Target, an mRNA interferase from Bacteroidota: MVTKPFEIYLANLNQKKGHEVGKTRPVVVVHSQLIEGLLTTSMICPITTQLSSATLLRVHIPFQDAATTGLSGPSDVIVDQIRSIDNQRLIKKLGELPSAQAEQLQKNLQTILAV

Starting antibody Fv, with heavy (HC) and light (LC) chains each numbered sequentially: VH: EVQLQESGPSLVKPSQTLSLTCSVTGDDLNSDFMSWIRKFPGNKLEYMGYILFFGKTVYHPSLKSRISITRDTSKNQHYLQLSSVTTEDTATYYCANELRGYWGEGTLVTVSA VL: DIVLTQSPATLSVTPGDSVSLSCRASQSVSILLHWYQQKSHESPRLLIKYATISVSGIPSRFSGSGSGTDFTLSINSVETEDFGMYFCQQRSKRPFTFGGGTKLEIK

Structure prediction before any mutation:
């Protein structure tokens, strides 16, 4: 499986995360890592329908973009739950993050990671 | 459950290189963000540096000439090397993924002749 | 470097008391301020991230407030397990820095 930044996938997050978001849920790819000539891992942020007004830790995805995103309702990207996952956990591509939200996500990540 | 564990020598002589390993268990993947932090005698904490997802490193300016943070994603391990140590480098050393709230148990390293 | 000044240096209390621990930054860190607990012979434990957000599994008696330069960690009804060191950390600007800590001890 080949992933690209800002693609949205359905992912299996059911194991070994302590009290973090588990379950099968949408995620947005923020970075893909090439190992041994193949993409084997992706950096992702989980996506939730439990909306919040937090501006640094959340990027809102309005439902009007559903044709592009493949999401079933208004959603937030959970920026501070960024993590690495094996690409085998990615079930199927749902869509892509619109460019405005992708730019906002990149800015928020740069702030949180201080890069 | 994600666990971080530091390992390496507890005693290092001045001018030598301190080398520590951080092993990650309970996660099938390399940690995406890994920091090294040390606690001096007297409870002062110093953030030494970190490594990002694609291998970019950021170091504390006072350590930049002596520090190296690396990783081996196939082994789920991260490494700290601190060269030219002095007694001032005596501390408990931790690896941590602060974004996810995981810290290793820490390992005391004493620099003594 | 951003200096984080924690006060008081030591806070002596009886279990059941409610307390507030202060962290003041030498320049604005926005909400990029985090609170840790460290008990003797243990690693630091993240309590509050981004000034106000409790980490999953942390008792509700812990709460954080503030933004910019002035931050407070509050503990409502201190329990015997809460005694130890408390540190604030900023990750707004490099190098990331910690406060000098507040020791919470039994009176």
């Amino acid at each position: 499986m080949v992933t690209k930044p800002f693609e949205i996938y359905l992912a299996n997050l059911n194991q070994k995360k302590g009290h973090e978001v588990g379950k099968t849920r949408p995620v947005v790819v923020v970075h893909s890592q090439l190992i041994e000539g193949l993409l084997t891992t992706s950096m992702i942020c989980p996506i939730t329908t439990q909306l919040s007004s937090a501006t640094l830790l959340r990027v809102h995805i309005p439902f009007q973009d559903a044709a592009t995103t493949g999401l079933s309702g208004p959603s937030d990207v959970i920026v501070d739950q960024i993590r690495s996952i094996d690409n085998q956990r990615l079930i199927k591509k749902l869509g892509e993050l619109p460019s405005a939200q992708a730019e906002q996500l990149q800015k928020n990540l740069q702030t949180i990671l201080a890069v | 459950e994600v666990q971080l564990q530091e390992s390496g020598p507890s005693l290092v002589k001045p001018s030598q290189t301190l080398s520590l390993t951080c092993s990650v268990t309970g996660d099938d993947l390399n940690s995406d963000f890994m920091s090294w932090i040390r606690k001096f005698p007297g409870n002062k904490l110093e953030y030494m540096g970190y490594i990002l997802f694609f291998g970019k490193t950021v170091y504390h300016p006072s350590l930049k000439s002596r520090i190296s943070i690396t990783r081996d994603t196939s082994k789920n391990q991260h490494y700290l090397q601190l060269s030219s140590v002095t007694t001032e480098d005596t501390a408990t050393y931790y690896c941590a993924n602060e974004l996810r709230g995981y810290w290793g148990e820490g390992t005391l390293v004493t620099v003594s002749a | 470097d951003i200096v984080l000044t924690q006060s008081p240096a030591t806070l002596s209390v009886t279990p059941g008391d409610s307390v507030s621990l202060s962290c003041r930054a030498s320049q604005s860190v926005s909400i990029l301020l985090h609170w840790y607990q460290q008990k003797s012979h243990e690693s630091p434990r993240l309590l509050i991230k981004y000034a106000t957000i409790s980490v999953s599994g942390i008792p509700s008696r812990f709460s954080g407030s503030g933004s910019g330069t002035d931050f407070t960690l509050s503990i409502n009804s201190v329990e015997t397990e809460d005694f130890g060191m408390y540190f604030c950390q900023q990750r707004s600007k490099r190098p990331f820095t910690f406060g000098g800590g507040t020791k919470l001890e039994i009176k």

All structures and binding effects here are computed, not measured, and may be mistaken.

## Candidate 1

Problem: HC Leu29 and Asn30, in CDR-H1, make no lasting target contact, while HC Tyr50, in CDR-H2, hydrogen-bonds to the backbone of target Leu113. Should the combination of HC p.Leu29Val, p.Asn30Ser and p.Tyr50Thr be avoided?

Solution: No, it boosts predicted binding, and all three mutations are carried forward. HC Ser30 grazes target Ser84, while HC Val29 and Thr50 hold no contact. LC Arg94 now hydrogen-bonds to the backbone of target Leu113 and Ala114. Removing the bulky tyrosine may make room for it, though no mutation can be credited alone.

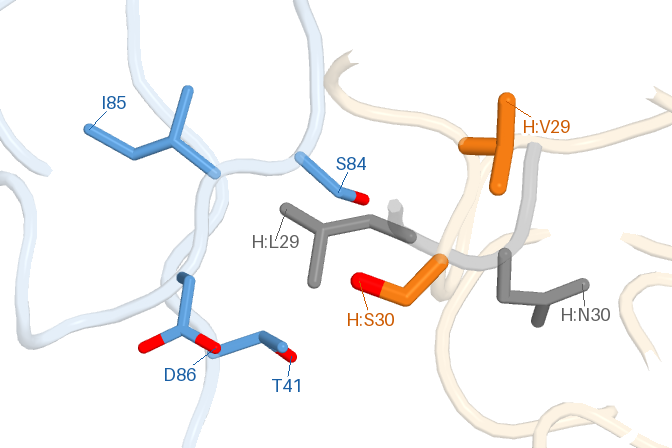
HC p.Leu29Val and p.Asn30Ser near target Thr41, Ser84 and Asp86, with old side chains gray, new ones orange and target residues blue. Each close-up shows one of several predicted models, with close polar atoms joined by dashes; the text goes by what most predictions agree on, which may be fewer bonds.

## Candidate 2

Problem: HC Phe33, in CDR-H1, has no consistent partner on the target. How does HC p.Phe33Gln change affinity?

Solution: It is predicted to raise it, making this the best design so far. HC Gln33 only brushes target Leu113, which hardly explains the gain. A flexible, polar side chain may simply fit better than a rigid ring.

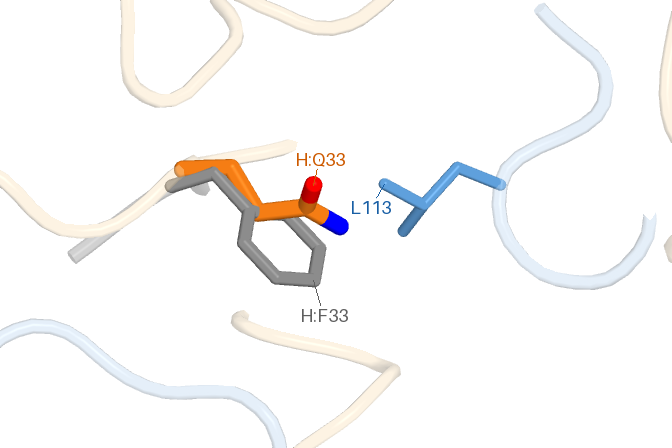
HC p.Phe33Gln beside target Leu113.

## Candidate 3

Problem: LC Leu32, in CDR-L1, lightly contacts target Leu56 and Thr111. Is binding enhanced by LC p.Leu32Ser?

Solution: No, predicted binding is greatly diminished, and the antibody can no longer be placed reliably. Small, polar serine may leave a gap beside hydrophobic target Leu56.

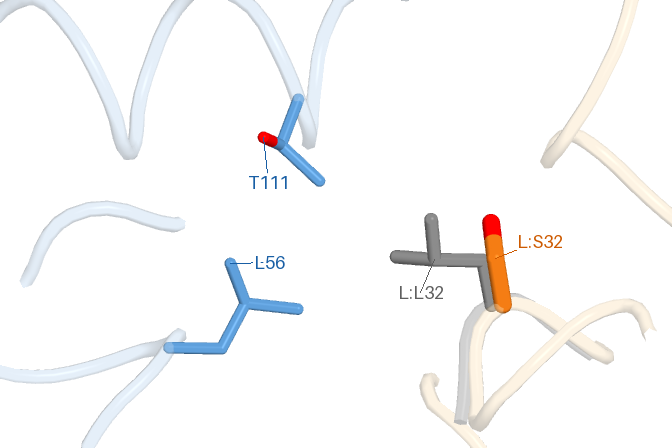
LC p.Leu32Ser, overlaid on the earlier pose, with target Leu56 and Thr111.

## Candidate 4

Problem: HC Ser31, in CDR-H1, just reaches target Thr41 and Ser84. Is HC p.Ser31Asp likely to harm binding?

Solution: No, it is predicted to be about neutral, and it is not kept. HC Asp31 hydrogen-bonds to both residues and rests against target Thr41, while HC Glu1 gains a salt bridge to target Lys17. The cost of stripping water from the carboxylate may cancel these gains.

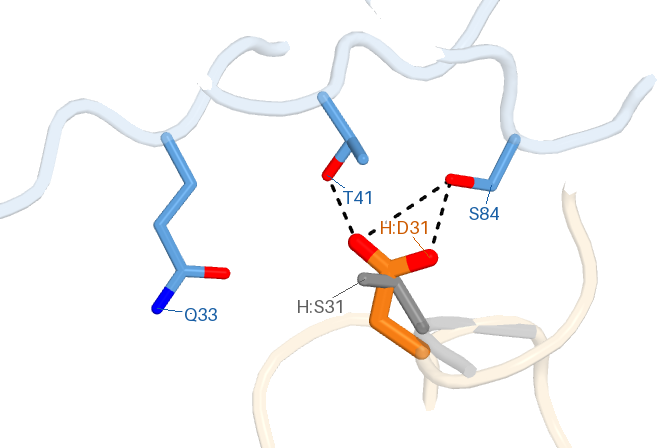
HC p.Ser31Asp with target Gln33, Thr41 and Ser84.

## Candidate 5

Problem: HC Leu99, in CDR-H3, lies against target Leu113. Identify the impact of HC p.Leu99Ile on binding strength.

Solution: Modelled binding strength is essentially unaffected, so leucine stays. HC Ile99 contacts target Asp80, Ile112 and Leu113. LC Leu32 settles against target Thr111, and LC Tyr50 trades target Asp80 for Leu56. The two hydrophobic isomers seem to offer equivalent packing arrangements.

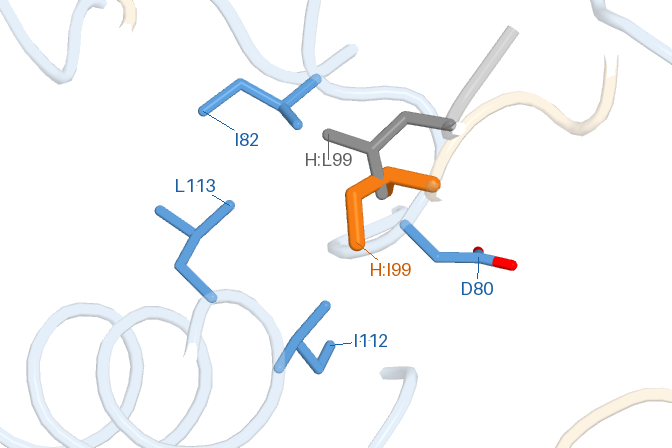
HC p.Leu99Ile among target Asp80, Ile82, Ile112 and Leu113.

## Candidate 6

Problem: HC Phe53, in CDR-H2, presses against target Met43 and Arg83. What is the verdict on HC p.Phe53Asn?

Solution: It is predicted to be strongly detrimental, and no dependable complex emerges. An aromatic ring suits both methionine and the long arm of arginine, and a small amide probably cannot cover that surface.

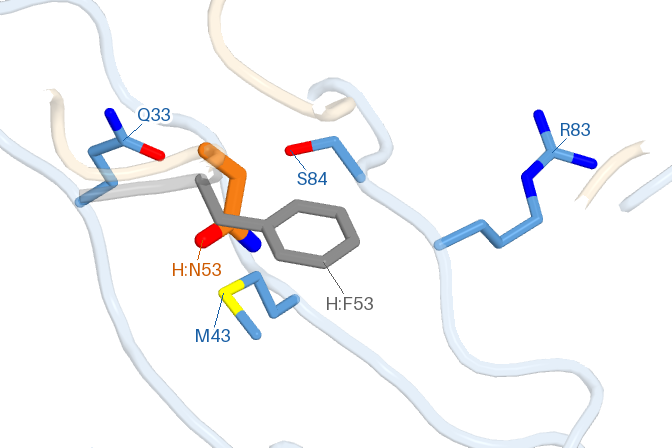
HC p.Phe53Asn, overlaid on the earlier pose, near target Met43 and Arg83.

## Candidate 7

Problem: LC Phe96, in CDR-L3, rests on target Ala114. Should LC p.Phe96Asp be avoided?

Solution: Yes, predicted binding drops. LC Asp96 holds no target contact, and LC Arg94 loses its bond to the backbone of target Ala114, although LC Leu32 gains packing with target Thr111. The carboxylate is probably a poor cover for alanine's methyl group.

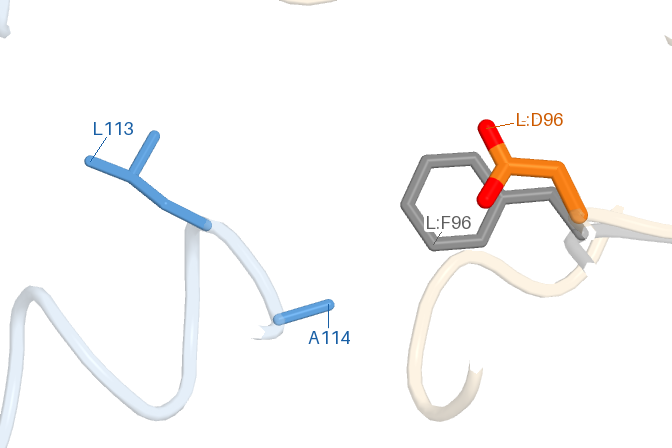
LC p.Phe96Asp beside target Leu113 and Ala114.

## Candidate 8

Problem: HC Ser31 skims target Thr41 and Ser84, HC Phe54 in CDR-H2 covers target His31 and Met43, and LC Ser92 in CDR-L3 grazes target Ala114. How do HC p.Ser31Leu, HC p.Phe54Tyr and LC p.Ser92Arg together change affinity?

Solution: They are expected to lower it. HC Leu31 meets target Ile35 and Thr41, and LC Arg92 still only grazes target Ala114. HC Tyr54 keeps target His31 but loses Met43. That lost hydrophobic contact may matter, but the three effects cannot be separated.

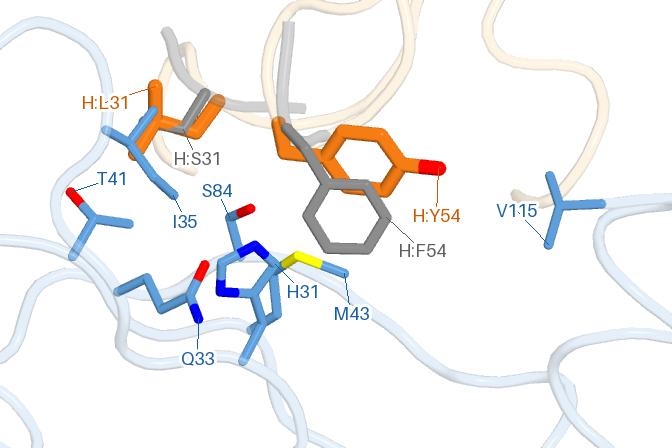
HC p.Phe54Tyr and p.Ser31Leu with target His31, Ile35, Thr41 and Met43.

## Candidate 9

Problem: In CDR-H3, HC Arg100 forms a salt bridge with target Glu20 and lies against like-charged target Arg83. HC Tyr102 contacts target Lys17 and hydrogen-bonds to target Glu20, while LC Leu32 brushes target Leu56 and Thr111. Is binding enhanced by combining HC p.Arg100Lys, HC p.Tyr102Lys and LC p.Leu32Tyr?

Solution: No, computed binding is sharply diminished, and the bound arrangement becomes uncertain. HC Lys102 might repel target Lys17, HC Lys100 might pair less well with target Glu20, or LC Tyr32 might be too large.

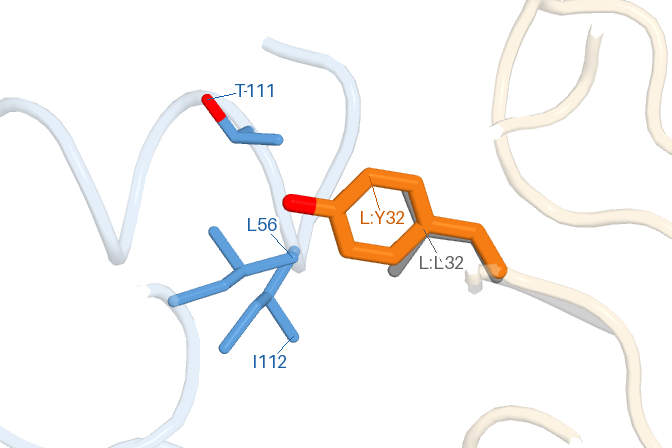
LC p.Leu32Tyr, overlaid on the earlier pose, with target Leu56, Thr111 and Ile112.

## Candidate 10

Problem: HC Ser31 skims target Thr41 and Ser84, and neighboring HC Asp32 hydrogen-bonds to the latter's backbone. LC Tyr50, in CDR-L2, sits against target Leu57 and Asp80. Are HC p.Ser31Asn, HC p.Asp32Gln and LC p.Tyr50Met together likely to harm binding?

Solution: Yes, they are predicted to be very harmful, leaving no trustworthy placement. Plausible causes include disturbing the short aspartate's backbone bond and losing the tyrosine's flat packing surface.

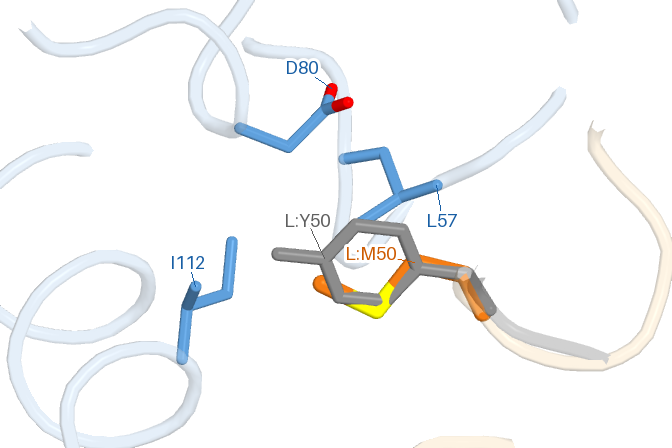
LC p.Tyr50Met, overlaid on the earlier pose, near target Leu57, Asp80 and Ile112.

## Candidate 11

Problem: HC Phe54 covers target His31 and Met43, HC Arg100 pairs with target Glu20 beside target Arg83, and LC Tyr50 contacts target Leu57 and Asp80. Identify the joint impact of HC p.Phe54Ile, HC p.Arg100Glu and LC p.Tyr50Trp on binding strength.

Solution: Predicted binding strength decreases steeply, and the new contacts cannot be assigned with confidence. Reversing the charge could suit target Arg83 but would be expected to repel target Glu20. Replacing either aromatic residue may also disrupt the fit.

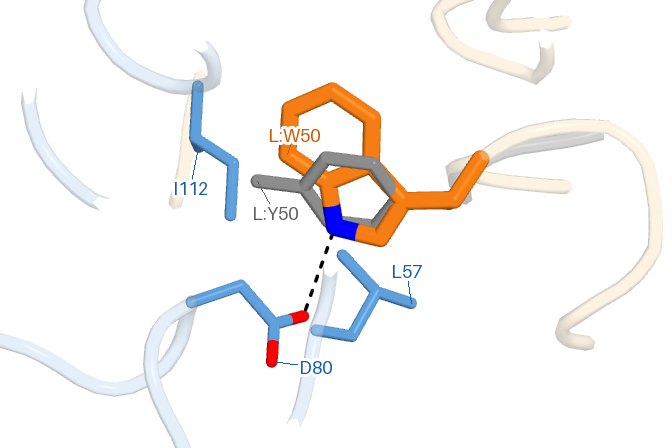
LC p.Tyr50Trp with target Leu57, Asp80 and Ile112.

## Candidate 12

Problem: HC Leu52, in CDR-H2, makes glancing contact with target Val115. What is the verdict on HC p.Leu52Arg?

Solution: The predicted effect is detrimental. HC Arg52 still only brushes target Val115. HC Asp32 gains packing against target Ser84, but LC Arg94 loses its bond to the backbone of target Leu113, perhaps unsettled by a second long, positive side chain.

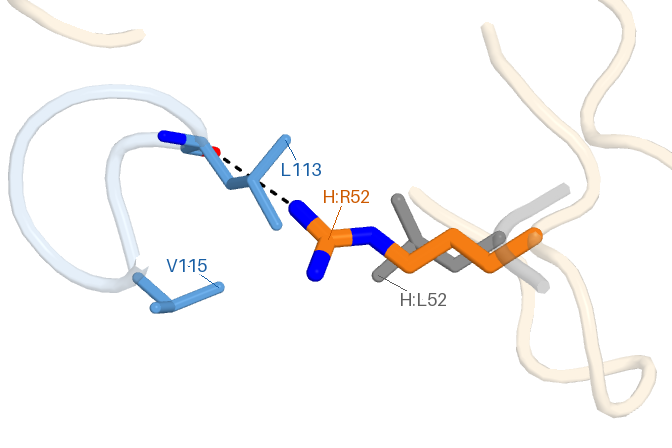
HC p.Leu52Arg near target Leu113 and Val115.

## Candidate 13

Problem: LC Leu32 sits just within reach of target Leu56 and Thr111. Should LC p.Leu32Val be avoided?

Solution: Yes, modelled binding drops, though less than with serine. LC Val32 grazes target Leu56 but no longer reaches target Thr111, suggesting that both length and hydrophobic character matter here.

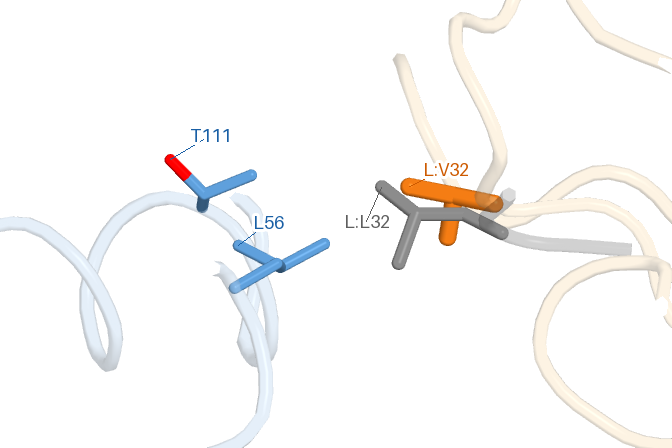
LC p.Leu32Val beside target Leu56 and Thr111.

## Candidate 14

Problem: HC Asp32 bonds to the backbone of target Ser84, while HC Phe53 and Phe54 together cover target His31, Met43 and Arg83. How does combining HC p.Asp32Ala, p.Phe53Leu and p.Phe54Tyr change affinity?

Solution: It is predicted to lower it greatly, with no convincing bound structure. Alanine's side chain cannot hydrogen-bond, leucine offers less surface and tyrosine adds a polar hydroxyl. Any of these could contribute.

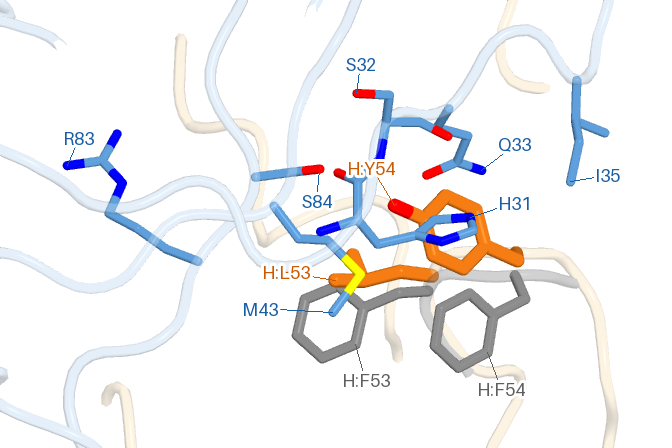
HC p.Phe53Leu and p.Phe54Tyr, overlaid on the earlier pose, with target His31, Met43 and Arg83.

## Candidate 15

Problem: HC Gln33 brushes target Leu113, while HC Ser30 and the CDR-L2 residue LC Thr52 have no persistent target contact. Is binding enhanced by combining HC p.Ser30Asn, HC p.Gln33Phe and LC p.Thr52Ala?

Solution: No, predicted binding is diminished. HC Phe33 also brushes target Leu113 and the other two remain unengaged, so the contacts offer no explanation. Both HC mutations restore starting residues, and the loss is consistent with the earlier benefit of HC Gln33.

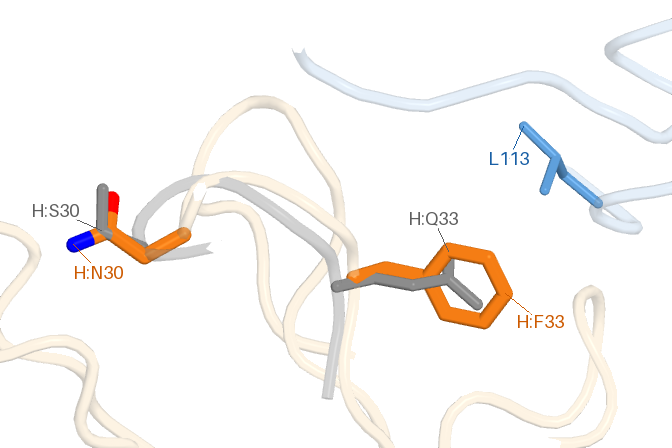
HC p.Ser30Asn and p.Gln33Phe with target Leu113.

## Candidate 16

Problem: HC Asp28, in CDR-H1, forms a salt bridge with target Arg89. Is HC p.Asp28Asn likely to harm binding?

Solution: No, it is expected to be roughly neutral, and aspartate stays. HC Asn28 loses the contact, while HC Phe54 gains packing against target Gln33. The bridge may be worth little in competition with water, or the new packing may offset its loss.

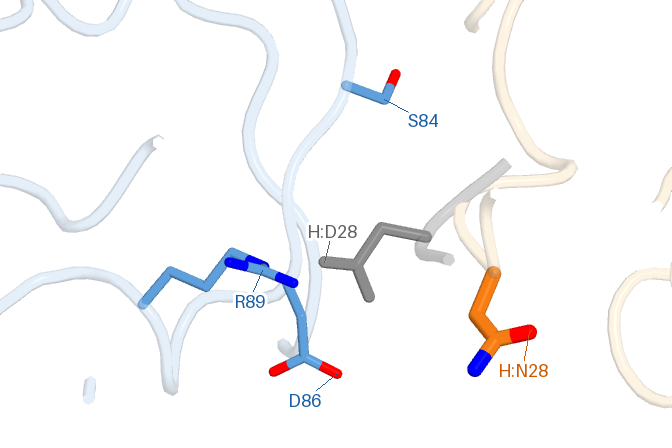
HC p.Asp28Asn near target Ser84, Asp86 and Arg89.

## What the target wants

The best design overall is candidate 2, carrying HC p.Leu29Val, p.Asn30Ser, p.Phe33Gln and p.Tyr50Thr. It is predicted to bind better than the starting antibody, with moderate confidence in its modelled interface.

Final sequence: VH: EVQLQESGPSLVKPSQTLSLTCSVTGDDVSSDQMSWIRKFPGNKLEYMGTILFFGKTVYHPSLKSRISITRDTSKNQHYLQLSSVTTEDTATYYCANELRGYWGEGTLVTVSA VL: DIVLTQSPATLSVTPGDSVSLSCRASQSVSILLHWYQQKSHESPRLLIKYATISVSGIPSRFSGSGSGTDFTLSINSVETEDFGMYFCQQRSKRPFTFGGGTKLEIK

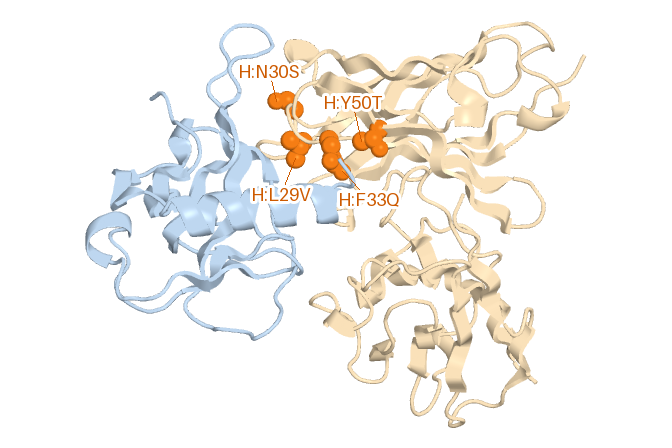
The final complex, with the target pale blue, the binder pale orange and mutated side chains as orange spheres.

The predictions favor aromatic rings over nonpolar patches, most clearly HC Phe53 on target Met43 and the arm of Arg83, and LC Phe96 on target Ala114. They also favor leucine at LC 32 despite its light contacts, glutamine over phenylalanine at HC 33, and surroundings that let LC Arg94 bond to the backbone of target Leu113 and Ala114.

HC Asp32 at target Ser84, HC Phe54 at target His31 and Met43, HC Arg100 and Tyr102 at target Glu20, and LC Tyr50 at target Leu57 and Asp80 also look worth keeping, though the evidence comes only from combined mutations. HC Asn28, Asp31 and Ile99 are each tolerated without a clear gain, so extra contacts need not mean tighter predicted binding.

The predictions argue against replacing HC Phe53 or LC Phe96 with small polar or charged residues, shortening LC Leu32, or placing arginine at HC 52.